# Substitutions in a minibinder against a polysaccharide deacetylase

The surface this binder covers is made mostly of loops, with a few helical residues, and mixes aromatic rings, charged side chains and accessible backbone. It belongs to a polysaccharide deacetylase family protein from Acidimicrobiia. The binder is a three-helix miniprotein of 73 residues.

Target sequence, possibly one domain of the protein: MYLTFDDGPHPVYTPQVLEVLSRHGARGTFFVIGSLAEQYPGIIQRINAEGHTVANHTWNHEALAGLPQEVFDDTVGRTQELLGARAASCLRPPYGSIDAFTRDWAAHHGLDIALWDVDPADWRRPPAAEIAQHIVDHARDGAVVLLHDGGGDRTQTVLALEAALQPLVASGFRFEPLCR

Starting binder: QDPEARLRRQRREFRARHGDYAREALRALGHDPDALDEEEFAIYAFTALGVAARRTGNPVYAEAHDELFEIVP

Computed backbone of the complex, before any changes:
Amino acid sequence: MYLTFDDGPHPVYTPQVLEVLSRHGARGTFFVIGSLAEQYPGIIQRINAEGHTVANHTWNHEALAGLPQEVFDDTVGRTQELLGARAASCLRPPYGSIDAFTRDWAAHHGLDIALWDVDPADWRRPPAAEIAQHIVDHARDGAVVLLHDGGGDRTQTVLALEAALQPLVASGFRFEPLCR
Amino acid sequence: QDPEARLRRQRREFRARHGDYAREALRALGHDPDALDEEEFAIYAFTALGVAARRTGNPVYAEAHDELFEIVP
């Protein structure tokens, strides 16, 4: 399975997610907001050092479909340049918002577009047990799980991650980075 | 403790404080604010406010952008 985390790095929640992943021998992919990655470069370094991957989630979480080209370059291009050699070769468009230009730009720059299969809607802050149950109920080989480690209060996400990983690891699921 | 009621309340409060700035930013990016439903408005306004903040340097757009961050997907 692939655990993915949007909207980080966050100074509180990203370290908490990393600790849960480490306890369970799980690795994931973090789609980071460029402005936050610029603010917290030490957290980006830790993500890579602990065997996870970091990838592009635009500079300020822009919906990409229909953007003027210069705005697109300033958000997606700027983030890719900031991350440099630390970035995996993938882009997750915020909201899944893509158009033909987004696809062509990504292909030209050697980036895969990474969407998701399992969306527990953790950003809405439902009870942690509901988030965890949704992950467990939809668990399968190759499933891409959308979670968030930034963009608001992620207490429920961190608790749900712990609650879901315990039974999934016990069942023999492995968790590797989605992108390289 | 109803996530949907909380989200609806937060979106109403945002529109009361920043709705005019959000509509201005949306128009500047080529959107018609009146053609968007409530969720579309929040999503596209978030992008438009961020763009407006970068283009103008006016802190009112950055403040509005920061307040929307917790209430978009």

At the start, binder helix 1 lies against target Trp123, Arg124 and Arg125. Helix 2 covers target His61 to Ala63, while helix 3 and the tail reach target Asn60, Tyr95, Gly151 and Gly152.

Every verdict on binding, like every structure here, comes from computation and not from measurement. Substitutions are always in the binder, and each design is compared with the parent, the best design so far, which is replaced only when predicted binding improves.

## Design 1: R11I/L29E

In helix 1, Arg11 grazes target Trp123 and Leu29 rests on target Pro68. What happens when the first loses a charge and the second gains one?

Result: Predicted binding is greatly reduced. No reliable pose emerges, so there are no new contacts to read. Glutamate may be a poor partner for a nonpolar proline ring, but either substitution could be responsible.

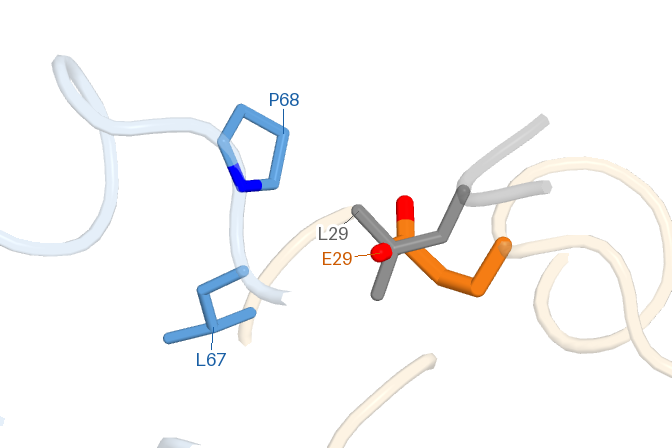
L29E beside target Leu67 and Pro68, with the old side chain gray, the new one orange and target residues blue. The close-ups each come from a single predicted structure, whose polar contacts are dashed; only those that persist from model to model count as bonds in the text.

## Design 2: R6E/L7A/I43A

Arg6 in helix 1 hydrogen-bonds to the backbone of target Arg124 and lies against Arg125. Its neighbor Leu7 touches target Trp123 and Arg124, and Ile43 in helix 2 meets target Tyr95. How does a charge reversal with two alanines fare?

Result: The design is predicted to bind far worse and cannot be placed with confidence. Lost hydrophobic packing is a plausible cause, though the three effects cannot be separated.

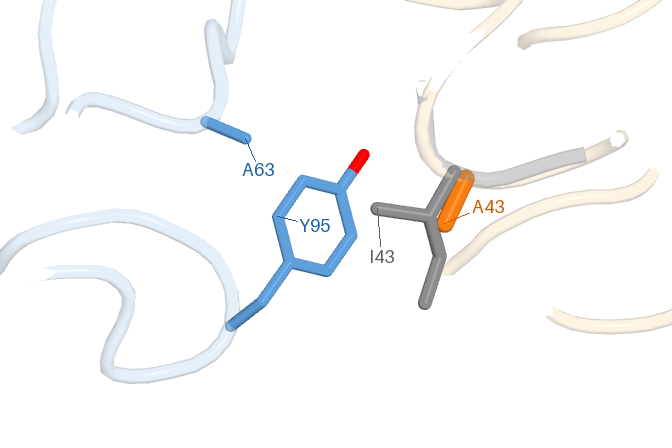
I43A near target Ala63 and Tyr95, with the variant laid onto the parent's pose.

## Design 3: A53Y

Ala53 in helix 2 has no steady contact with the target. What does a large aromatic side chain do here?

Result: Predicted binding is reduced. The tyrosine finds no lasting partner either, and binder His65 loses its packing against target Asn60. The added bulk may shift the binder's own helices.

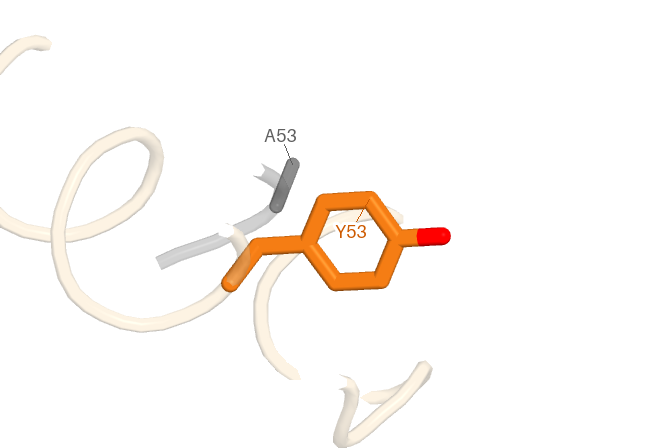
A53Y, with no target residue close enough to be drawn.

## Design 4: R6H/E39D/Y44R

Binder Arg6 bonds to the backbone of target Arg124, with which Glu39 in helix 2 forms a salt bridge. Binder Tyr44 sits on target Ala63. What follows from replacing all three?

Result: Predicted binding is sharply reduced, and the pose becomes uncertain. The shorter histidine and aspartate might fail to reach Arg124, but no substitution can be singled out.

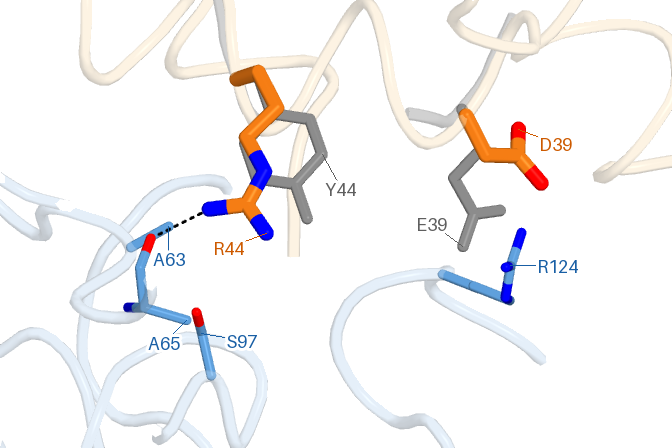
Y44R and E39D with target Ala63, Ala65, Ser97 and Arg124.

## Design 5: R6N/L29F/E70K

Binder Arg6, beside target Arg124 and Arg125, turns neutral. Binder Leu29, on target Pro68, turns aromatic, and Glu70 in helix 3, on target Gly152, turns positive. Which way does the prediction move?

Result: This combination is predicted to bind much worse. Without a dependable pose, the contacts offer no explanation.

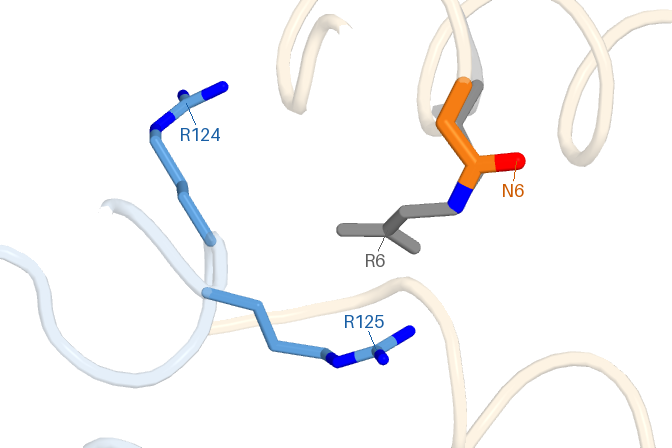
R6N beside target Arg124 and Arg125.

## Design 6: G50A/R54A/A62L

Arg54 in helix 2 forms salt bridges with target Glu62 and Asp74. Gly50 in the same helix and Ala62 in helix 3 have no steady target partners. What comes of making all three more hydrophobic?

Result: Predicted binding is improved, and this design becomes the parent. Ala50 packs against target Glu62, while Ala54 only brushes target Asp74, as Leu62 does target Asn60. Binder His65 gains a hydrogen bond to the Asn60 backbone, and binder Phe69 reaches target Asp7. Binder Leu29, Tyr44 and Val72 lose their contacts.

Alanine favors helices more than glycine does, so a firmer, slightly reseated helix may outweigh the lost salt bridges. The credit belongs to the three substitutions together.

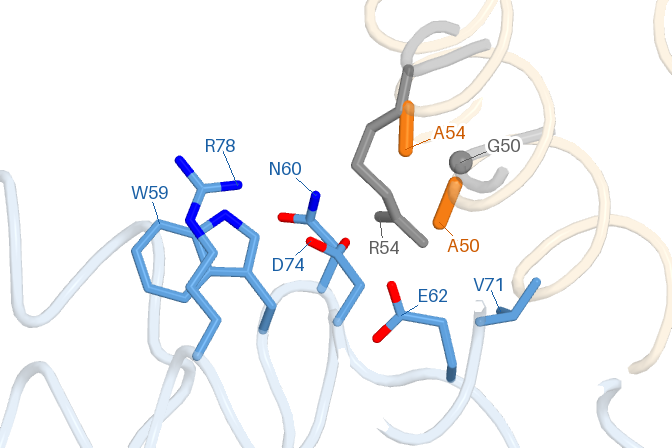
R54A and G50A with target Trp59, Asn60, Glu62, Val71, Asp74 and Arg78.

## Design 7: Y44R/F46L

In helix 2, Tyr44 now lacks a steady contact, and Phe46 leans on target His61. How does the binder respond to giving up both rings?

Result: It is predicted to bind better, and both substitutions carry forward. Leu46 keeps the His61 contact and Arg44 has no regular partner, so the contacts do not explain the gain. Y44R also appears in design 4, a reminder that a group's outcome is no verdict on each member.

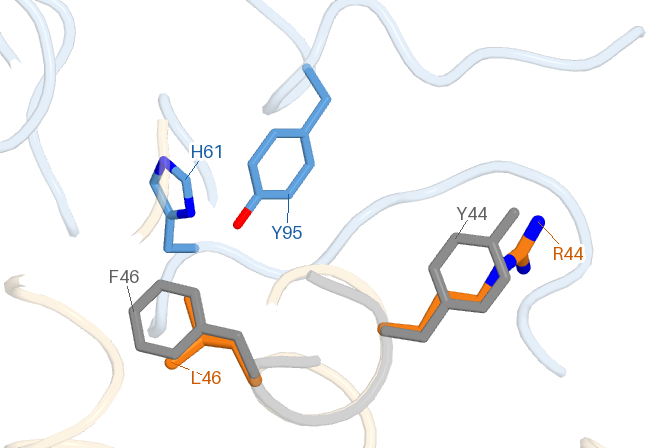
F46L and Y44R with target His61 and Tyr95.

## Design 8: E4Q/A50T/E70M

Glu4 in helix 1 forms a salt bridge with target Arg124. Binder Ala50 touches target Glu62, and binder Glu70 lies on target Gly151 and Gly152. What if both acids become neutral and the alanine grows?

Result: Predicted binding is greatly reduced, with no trustworthy pose. Glutamine cannot form a salt bridge, and branched threonine may crowd Glu62, but neither explanation is tested alone.

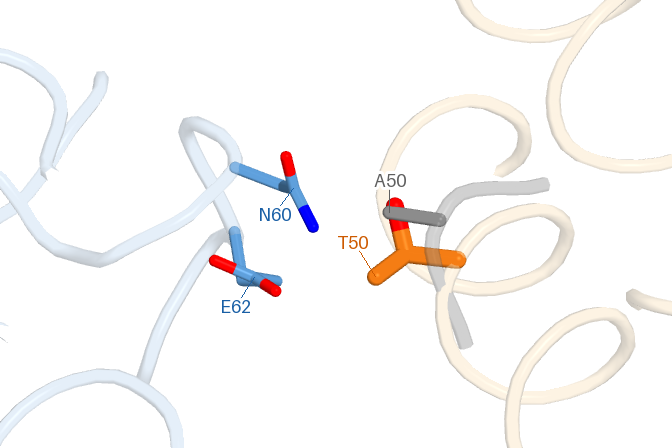
A50T beside target Asn60 and Glu62.

## Design 9: E4R/E70L

Binder Glu4, paired with target Arg124, becomes arginine, and binder Glu70, on the target's glycines, becomes leucine. With Ala50 left alone, what is the effect?

Result: The design is predicted to bind far worse. Arg4 sits near Arg124, probably turning attraction into repulsion. Leu70 only skims the glycines and may share the blame.

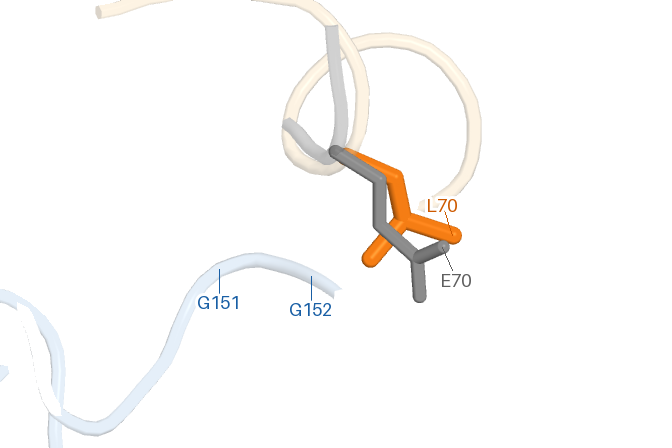
E70L beside target Gly151 and Gly152.

## Design 10: E70D

Binder Glu70 rests on target Gly151 and Gly152. Aspartate keeps its charge but is one carbon shorter. Does that matter?

Result: Predicted binding is reduced. Asp70 still touches Gly152, but a backbone-to-backbone hydrogen bond replaces the packing against Gly151. Glutamate's length appears to count, since charge alone does not match it.

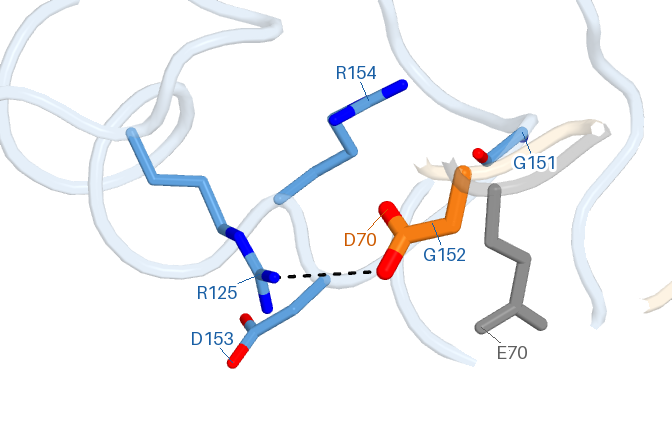
E70D with target Arg125, Gly151, Gly152, Asp153 and Arg154.

## Design 11: H65A

His65 in helix 3 packs against target Asn60 and hydrogen-bonds to its backbone. What happens when only a methyl group remains?

Result: The binder is predicted to bind worse. Ala65 makes no steady contact, and although binder Val72 returns to target Tyr95, this apparently does not make up for the polar ring.

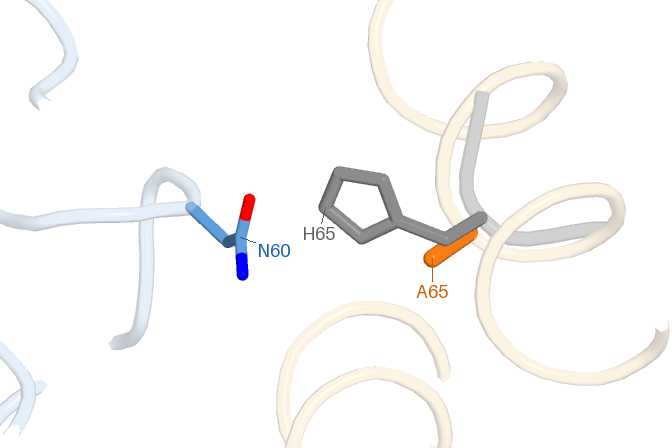
H65A beside target Asn60.

## Design 12: R6K/Q10K/E70T

In helix 1, Arg6 bonds to the backbone of target Arg124, while Gln10 has no steady partner. Binder Glu70 covers the target's glycines. How do two lysines and a threonine compare?

Result: Predicted binding is reduced. Lys6 loses the hydrogen bond yet stays near positive target Arg125, Lys10 finds no partner, and Thr70 scarcely reaches the glycines. Binder Pro3 gains contact with Arg125 as binder Leu7 leaves target Trp123. Uncompensated repulsion and thinner packing could both contribute.

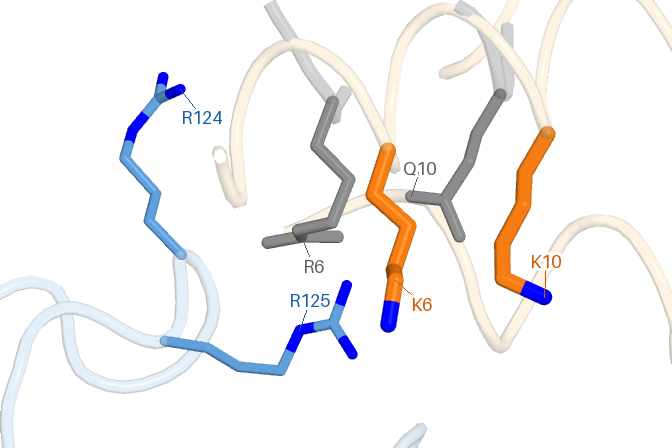
R6K and Q10K with target Arg124 and Arg125.

## Design 13: P73M

Pro73, at the tip of the binder's tail, nestles against target Tyr95 and Trp123. What does a longer, flexible methionine do?

Result: Predicted binding is strongly reduced. Met73 instead touches target His61, and its backbone bonds to target Arg154. Binder Glu4 and Arg6 lose their bonds to target Arg124, and binder Leu7 leaves Trp123. Proline's rigid ring suits aromatic neighbors and may help hold helix 1 in position too.

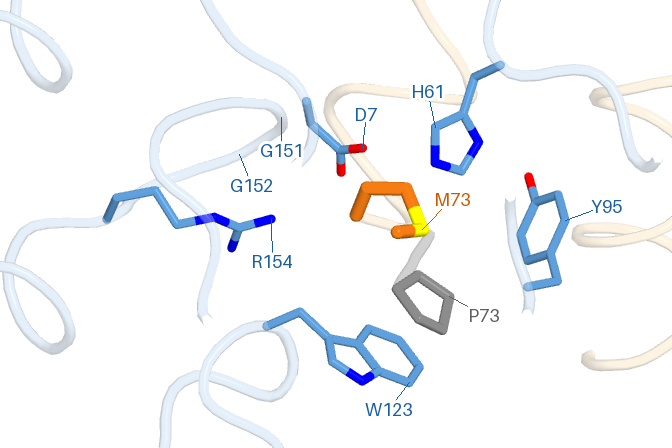
P73M with target Asp7, His61, Tyr95, Trp123, Gly151, Gly152 and Arg154, with the parent laid onto the new pose.

## Design 14: P3A/H65Y/F69Y

Pro3 in helix 1 lightly touches target Arg124, Arg125 and Pro126. In helix 3, His65 holds target Asn60, and Phe69 sits among target Asp7, Ile33, His61 and Gly151. What do an alanine and two tyrosines bring?

Result: The design is predicted to bind much worse and has no convincing pose. Tyrosine may be too large at position 65, or its hydroxyl costly to bury at 69, and P3A cannot be excluded.

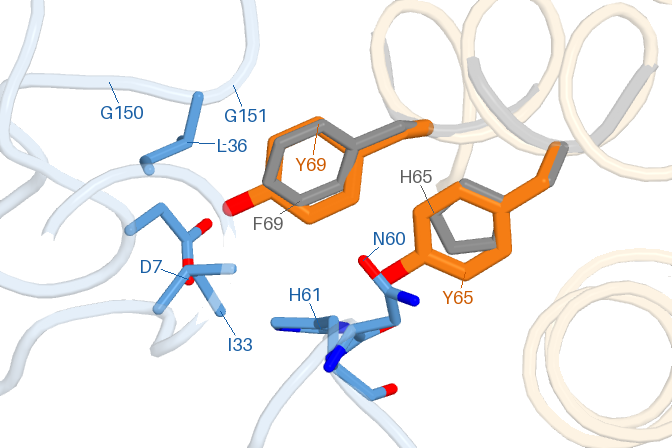
F69Y and H65Y laid onto the parent's pose, with target Asp7, Ile33, Leu36, Asn60, His61, Gly150 and Gly151.

## Design 15: R6E/E39I/P73A

Binder Arg6 and Glu39 both engage target Arg124, and binder Pro73 lies on target Tyr95 and Trp123. What if one charge is reversed, another removed and the proline trimmed?

Result: Predicted binding is greatly reduced, leaving the placement unresolved. Design 13 makes the loss of proline a suspect, though the other substitutions may contribute.

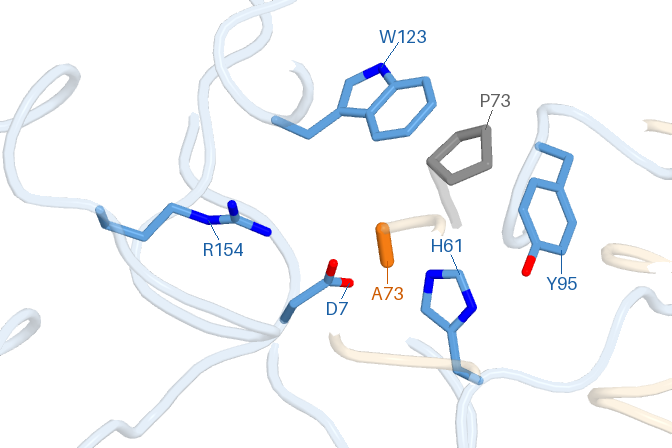
P73A laid onto the parent's pose, with target Asp7, His61, Tyr95, Trp123 and Arg154.

## Design 16: R6E

Binder Arg6 hydrogen-bonds to the backbone of target Arg124 and lies against the like-charged Arg125. What does reversing its charge do alone?

Result: Predicted binding is improved, making this the new parent. Glu6 has no steady contact, and binder Leu7 leaves target Trp123. However, binder Pro3, Glu4 and Phe69 gain packing against target Arg125, Arg124 and Leu36, respectively.

A better charge match with the arginines probably outweighs the lost bond. This suggests that the accompanying substitutions drive the losses in designs 2 and 15, although design 2 has a different parent.

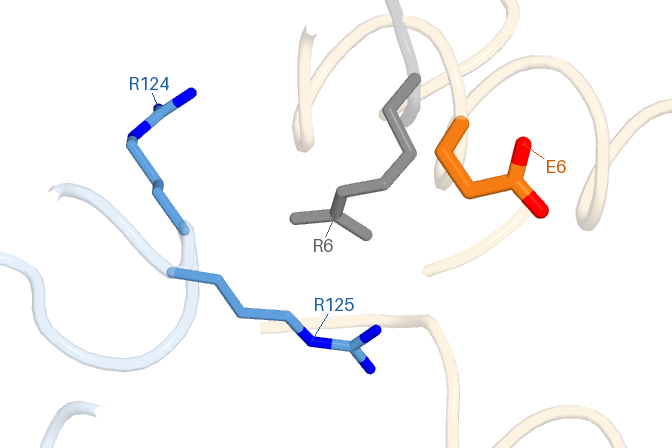
R6E beside target Arg124 and Arg125.

## Design 17: E6R/E39D

Binder Glu6 has no steady partner, and binder Glu39 now just grazes target Trp123 and Arg124. How does arginine at position 6 fare alongside a shorter acid at 39?

Result: The pair is predicted to bind worse. Arg6 regains its hydrogen bond and its closeness to target Arg125, while Asp39 has no lasting contact. Binder Leu7 and Glu70 return to target Trp123 and Gly151, but the packing gained in design 16 disappears. Renewed repulsion fits this outcome, with E39D possibly adding to it.

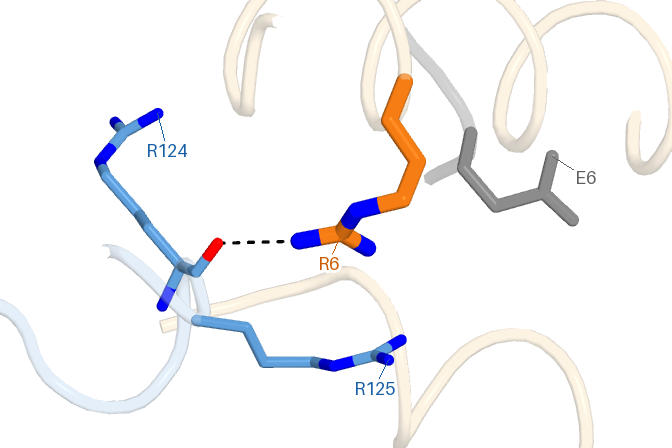
E6R beside target Arg124 and Arg125.

## Design 18: F69L

Binder Phe69 contacts target Asp7, Ile33, Leu36, His61 and Gly151. How does leucine, hydrophobic but smaller, compare?

Result: Predicted binding is sharply reduced. Leu69 keeps only His61 and Gly151, and the backbones of binder Glu70 and Pro73 lose hydrogen bonds to target Arg125 and Tyr95. The phenyl ring likely fills this pocket and steadies the tail beyond it.

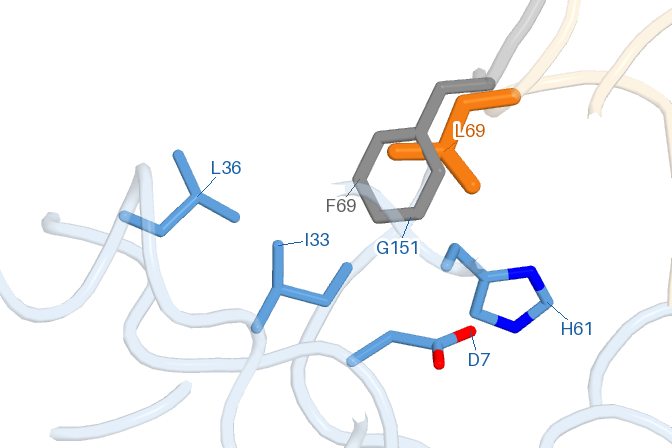
F69L with target Asp7, Ile33, Leu36, His61 and Gly151.

## What this target wants from a binder

The best overall is design 16, which carries R6E/Y44R/F46L/G50A/R54A/A62L and is predicted to bind far better than the start.

Final binder: QDPEAELRRQRREFRARHGDYAREALRALGHDPDALDEEEFAIRALTALAVAAARTGNPVYLEAHDELFEIVP

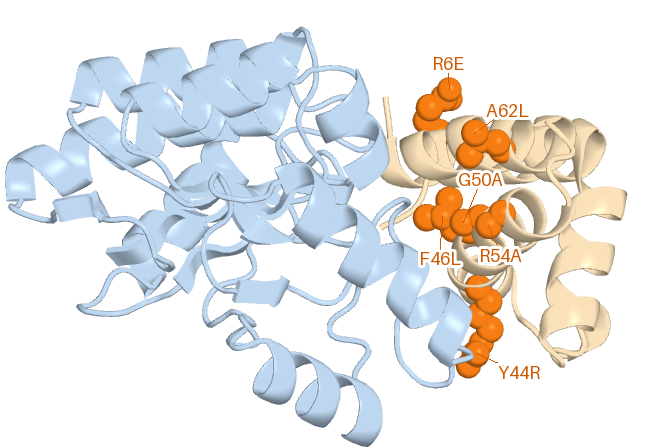
The whole final complex, with the target pale blue, the binder pale orange and side chains that differ from the start as orange spheres.

In binder helix 3 and the tail, the predictions favor phenylalanine at 69, reaching target Ile33 and Leu36, and proline at 73, against target Tyr95 and Trp123. They also favor histidine at 65 for the backbone of target Asn60, and glutamate at 70 beside target Gly152 and Arg125. Single substitutions support each of these choices.

Near target Arg124 and Arg125, they favor an acidic start to helix 1, with Glu4 forming a salt bridge and Glu6 in place of arginine. Helix 2 sets Ile43 on target Tyr95, Leu46 on target His61, Thr47 and Ala50 on target Glu62, and Val51 on target Val71, while its Arg55 pairs with the target's own Glu70. Compact, mostly nonpolar side chains seem to suit this face, though none is tested alone.

The predictions argue against positive charge facing the target's arginines, a bulky ring at binder position 53, smaller side chains at 65, 69 or 70, and replacing the terminal proline.